# A minibinder for a bacterial nucleotidyltransferase family protein

The target is a bacterial protein of the nucleotidyltransferase family, or possibly one domain of it. Its site combines a hydrophobic patch, a neighbouring loop and a region of aromatic and charged side chains.

Target sequence: MSQQELLKRVVQTLDDSGIQYMLTGSVVSSLQGEPRSTHDIDIIVAIEQASALDLVEAFASADYYLSQESILDAIIHRGMFNLIDVNTGDKVDFWILTDEPFDCSRFERKYTEKVMGLQIAVSSPEDTILAKLNWAKLSGGSEKQFIDALRVFEVQFEKLDLTYLGLWAQELGVEQMLDKLQDEAETL

Starting binder, 63 residues: LDLDGLTLEEYQELMREVRREFKRLGGSHEALLDVFLSAYFQYHGEDEEEDEEEREFRRRYRP

Predicted structure:
């Protein structure tokens, strides 16, 4: 199936199973700013062990690979697990929601966008910017991640909570990158 | 929208024009979000081999 159809099926399955989730990463920065073609699908999930079987059963077909053992291990260690479309090799990366302050804050601030005829939960524009700046910092100054943040900032500027951005930039240690982003942004 | 026939420069110019309209509409518009999502999965002109450093980084850090 196409990656768009795979994402749609995953979102519908999470909703039908009552699993809270938030789409994140480059797919969200592409929706909020400027599209890039990295093709990654990243989803933060608040999933408990009781729901792991429901997710496995929804993808039990030979067309998919989803390991119950991998899900349970990810829940225990606050890690990640994959869903793989066996026919295409396409992956969906699931990240277990952690108790880290930023992770909790962004998950609470997630909102719904209408896309593909669905209501999809996504990271806020502010949290998308902060996550991209944090990735850029941790990766040693990735220009691609910085540009993703810059485009979201430019497109979403009129609705951004700048106080929130400044506060979390300090907590994450990305104040210098946020200053650079603000200096480079074209917001008119 | 037929993205397969575009050069990289044509794709980039199209995306800049769509971004300006998207921003003018308040940075949320269902039809343009559908365009952005389709572009995210369909355009392969920017598909370059992911280097090992970037791949290792993705394994260690949540997005």

Helix 2 of the binder covers the patch, which includes target L7, V27, L31, V115 and M116. Helix 1 meets the target loop running from E34 to D40, and helix 3 lies against target W135. All structures and binding effects here are computed, not measured. Each candidate is made from, and compared with, the best design so far, called the reference.

1. Engineered into the starting design, Y40->V and E54->D are predicted to tighten binding. In helix 2, valine gives up the tyrosine's hydrogen bonds to target V27, T38 and D40 and touches only P35. In helix 3, aspartate gains a hydrogen bond to target Q145, where glutamate had no steady partner. That gain may help offset the losses, though neither replacement is tested alone. This candidate becomes the reference.

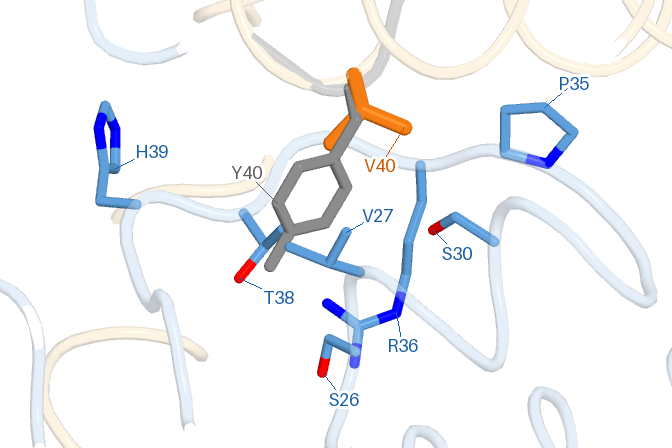
Y40->V near target V27, P35 and T38, with the old side chain gray, the new one orange and target residues blue. Each close-up shows one of several predicted models, with close polar atoms joined by dashes; the text follows the consensus of the predictions, so the two can differ.

2. When E30->Q, L37->D and F41->A are introduced into the reference, predicted binding declines sharply, and the binder cannot be placed reliably. All three lie in helix 2, where E30 touches target K114 and L37 and F41 cover the patch around target L7. Burying a carboxylate while removing an aromatic ring is a likely cause. The reference stays.

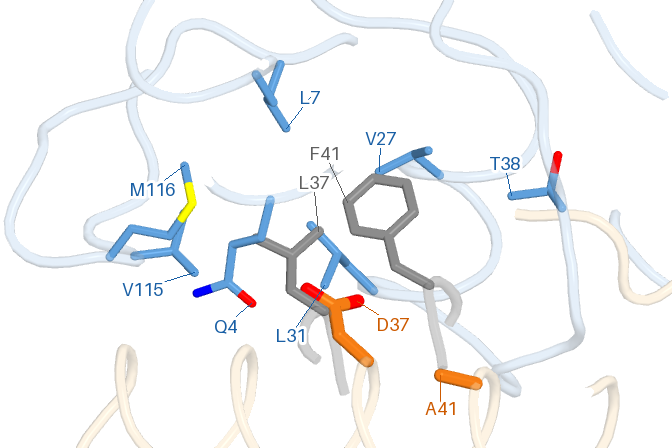
L37->D and F41->A, laid onto the earlier design's pose, near target L7, V27 and L31.

3. The predicted outcome of Y11->F, V40->Y and E48->D is a gain in binding. The restored tyrosine nestles against target S26, V27, S30, T38 and H39, hydrogen-bonding to the backbone of V27 and D40. Binder loop position 48, previously unengaged, forms a salt bridge with target K144. In helix 1, F11 keeps target P35, while binder L8 takes over the contact with target R36. The credit cannot be divided, and all three replacements enter the new reference.

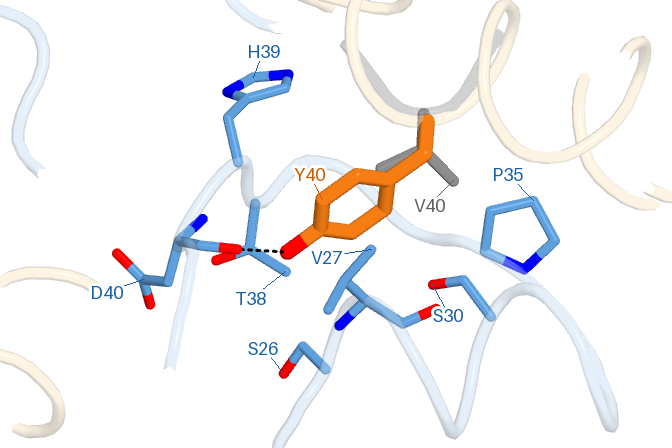
V40->Y among target S26, V27, S30, H39 and D40.

4. M15->K with L33->Y is expected to weaken binding greatly, and no dependable complex emerges. In the reference, M15 of helix 1 rests on target P35, and L33 of helix 2 fits against target L31, E113 and V115. A charge at the first position or a bulky ring at the second could disrupt this packing. Neither is kept.

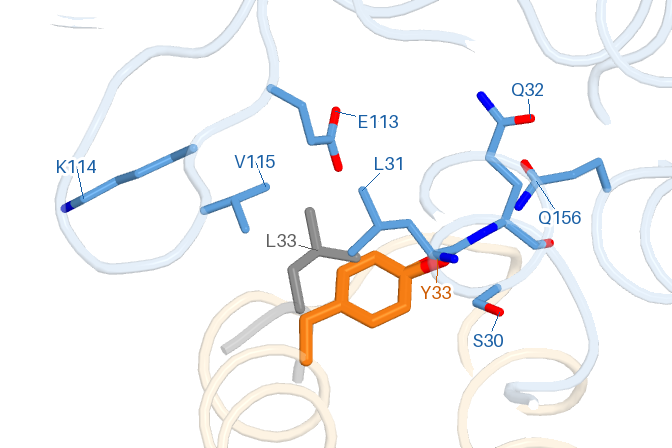
L33->Y beside target L31, E113 and V115.

5. Built into the reference, R19->K, L33->R and E50->R loosen modelled binding severely, leaving the binder's position uncertain. They remove an arginine in helix 1 that hydrogen-bonds to the backbone of target L31 and G33, put a charge beside target V115, and turn helix 3's contact with target K144 from acidic to basic. Any of these could hurt, and the reference stands.

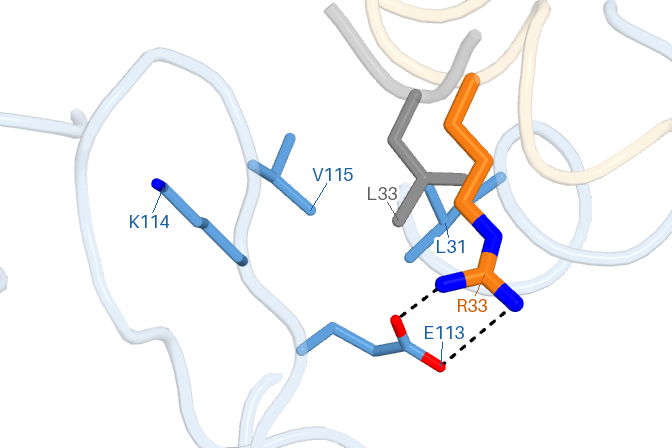
L33->R near target L31, E113, K114 and V115.

6. When R16->L and D54->W are introduced, predicted binding holds steady. Leucine forfeits helix 1's salt bridge with target E34 but also removes a positive charge near target R151. Tryptophan lies against target W135 and Q145, which the aspartate only grazes in this reference. The effects may cancel or may each be small, and the candidate is not adopted.

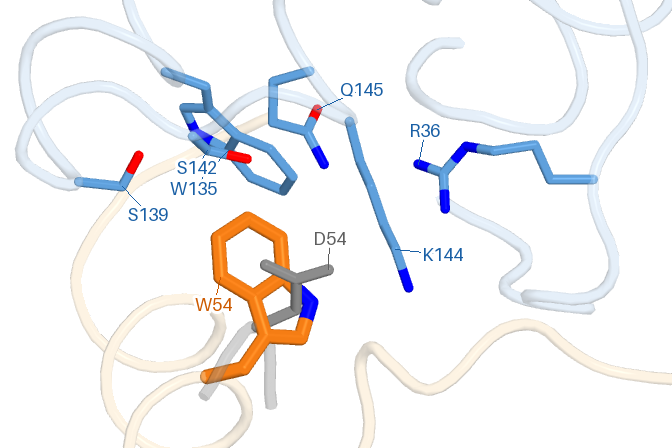
D54->W near target W135, K144 and Q145.

7. The computed outcome of L37->I and F57->L is no real change in binding. Isoleucine keeps target V115 and M116, trading Q4, L7 and L31 for V27. In helix 3, leucine covers target W135, L138 and S139 as phenylalanine did. Both positions seem to tolerate these hydrophobic exchanges, but the reference is retained.

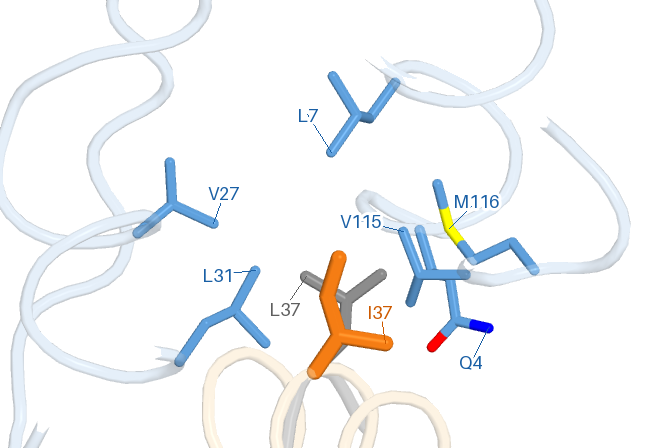
L37->I among target V27, L31, V115 and M116.

8. The prediction is that H29->T, L33->S and H44->Q weaken binding greatly. Threonine loses helix 2's hydrogen bond to target E113, serine scarcely reaches target L31 and V115, and the loop glutamine only brushes target H39. Binder L37 also loses target Q4 and L7, suggesting that helix 2 sits less snugly. The candidate is dropped.

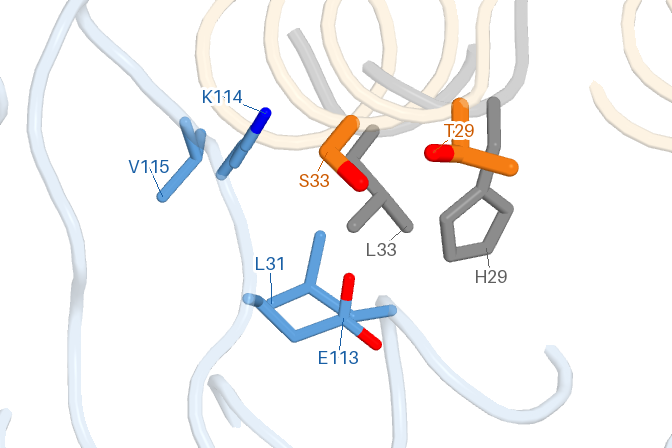
L33->S and H29->T near target L31, E113 and V115.

9. Engineered into the reference, L37->H and Y43->S are predicted to loosen binding drastically, with no trustworthy placement of the binder. Histidine brings a polar ring to the hydrophobic patch, while serine removes the loop ring that rests on target S37. As in candidate 2, polarity at binder position 37 is a plausible but unisolated cause. Neither replacement carries forward.

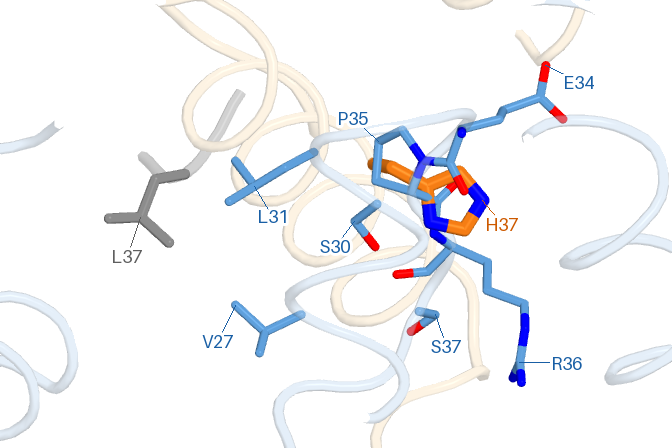
L37->H, laid onto the earlier design's pose, near target V27, L31 and P35.

10. When F11->Y and D54->E restore two starting residues, predicted binding declines steeply. Glutamate gains a salt bridge with target R36 and a hydrogen bond to Q145, so its contacts do not explain the decline. Tyrosine, however, hardly meets target P35, and binder L8 and Q12 lose contacts with the same loop. The added hydroxyl may unsettle helix 1. The reference stays.

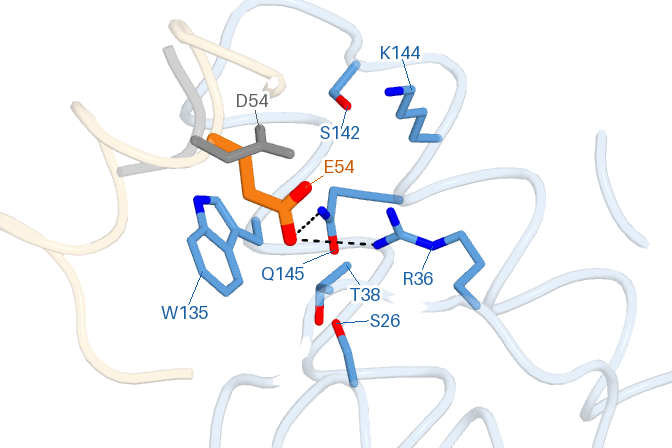
D54->E near target R36, W135 and Q145.

11. The modelled outcome of Q12->H and G45->Q is a large loss of binding. In helix 1, histidine still touches target E34 and bonds to the backbone of P35, but loses the hydrogen bond to E34. Binder loop position 45 skims target S37 either way. Such modest changes leave the size of the loss unexplained, although the loop may need glycine's flexibility. Both are discarded.

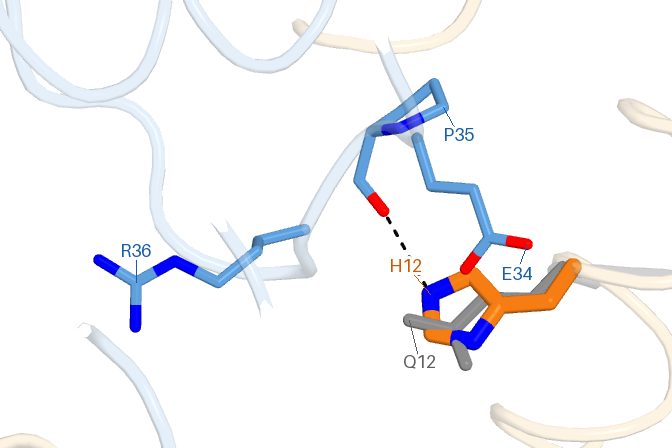
Q12->H beside target E34, P35 and R36.

12. Y40->I with F41->T is expected to weaken binding. Isoleucine still touches target V27 and S30 but lacks the tyrosine's hydrogen bonds to the target backbone. Threonine keeps target Q3 and Q4 while losing the hydrophobic L7 and I41. The smaller side chains probably fill this surface less well, and the reference remains.

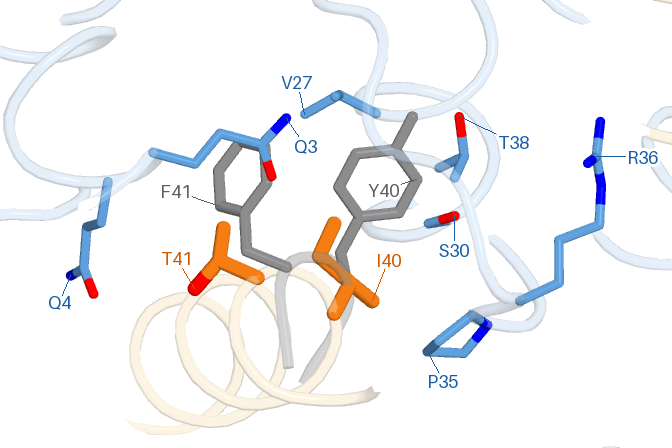
Y40->I and F41->T near target Q3, Q4, V27 and S30.

13. Placed in the reference, F11->Y, H44->Q and F57->Y loosen predicted binding greatly. Binder Q44 makes little contact with target H39, and binder Y57 loses target L138. Tyrosine at position 11 again coincides with binder L8 and Q12 losing contacts along the target loop, which strengthens the suspicion from candidate 10. None is retained.

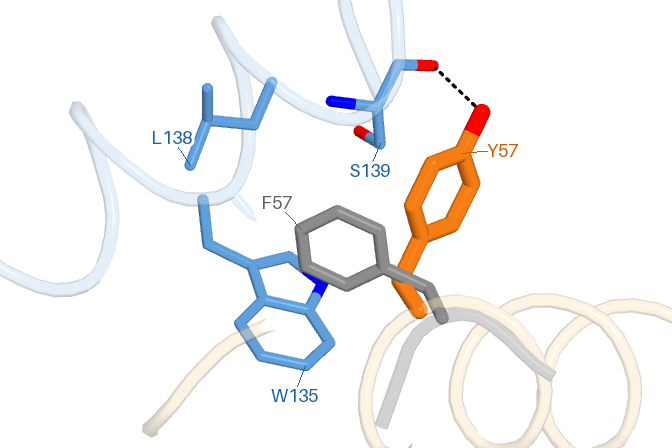
F57->Y beside target W135, L138 and S139.

14. When D34->N, F36->Y and F57->Q are introduced, computed binding is about unchanged. In helix 2, asparagine preserves the hydrogen bond to the backbone of target M116, and tyrosine touches target L31 as well as P35. Glutamine largely lets go of target W135, L138 and S139, but binder Y61 gains contacts there and may compensate. The reference is kept.

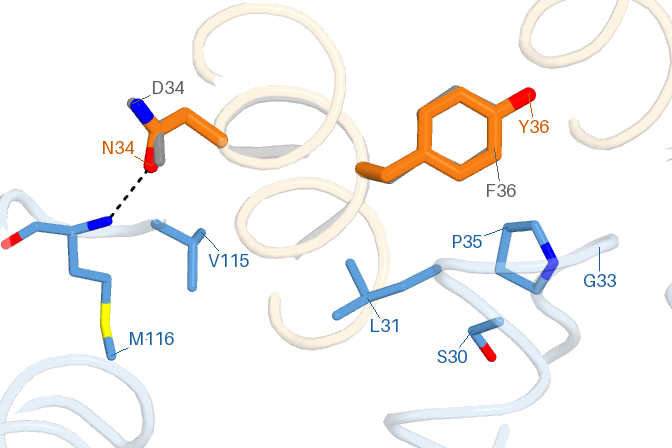
F36->Y and D34->N near target L31, P35 and M116.

15. The predicted outcome of Y43->L and E46->D, both in the loop after helix 2, is a loss of binding. Leucine keeps the backbone hydrogen bond to target H39 but shifts from S37 to P35 and R36. Binder M15 and H44 lose their packing against the target loop. Since binder E46 had little contact to lose, the leucine seems the likelier cause. The candidate is set aside.

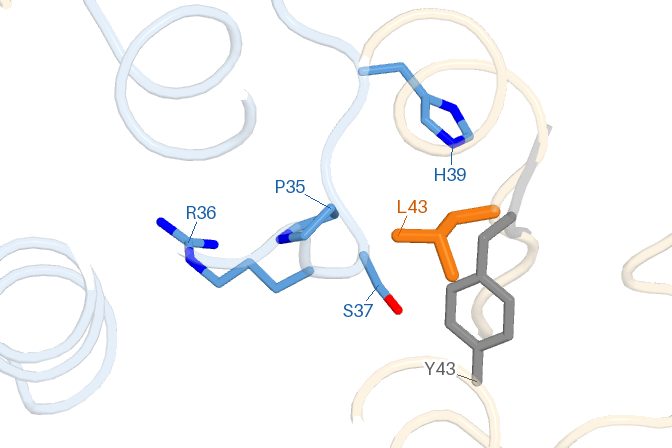
Y43->L near target P35, R36, S37 and H39.

16. The expectation is that F11->A and D54->P weaken binding greatly. Neither new side chain has a steady target partner: alanine loses target P35, and proline may distort helix 3. Binder D51 also comes close to the like-charged target D40, against which binder R58 no longer packs. The reference stands.

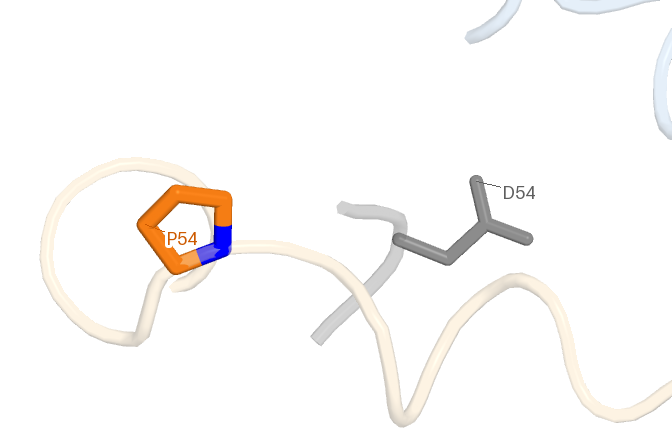
D54->P, with the old binder laid onto the new pose and no target residue close enough to draw.

The best design is candidate 3, which is predicted to bind far better than the start and has a confidently modelled interface. Its net replacements are Y11->F, E48->D and E54->D, since position 40 returns to tyrosine.

Final sequence: LDLDGLTLEEFQELMREVRREFKRLGGSHEALLDVFLSAYFQYHGEDDEEDEEDREFRRRYRP

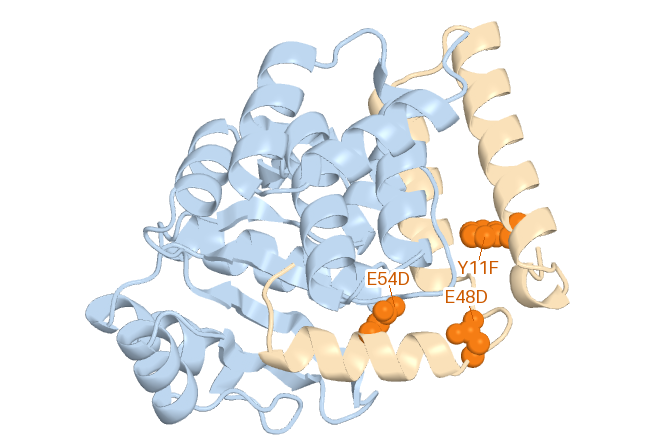
The final complex, with the target pale blue, the binder pale orange and side chains that differ from the start as orange spheres.

The predictions favor a hydrophobic face on helix 2 against the target's patch: leucine at binder position 33, leucine or isoleucine at 37, and phenylalanine at 41. Tyrosine at 40 adds hydrogen bonds to the target backbone, although one improved candidate carries valine there. Along the target loop, they favor binder F11, Q12, M15, Y43 and H44, which combine close packing with hydrogen bonds.

Farther along the binder, they favor aspartate at 48, facing target K144, and at 54, where tryptophan also appears tolerable. Phenylalanine or leucine at 57 suits target W135. Binder R58 and R62 pair with target aspartates but are never varied. The predictions argue against polar or charged residues at binder positions 33 and 37, smaller ones at 41 and 43, tyrosine or alanine at 11, and proline in helix 3. Because every candidate combines replacements, each of these preferences remains an inference.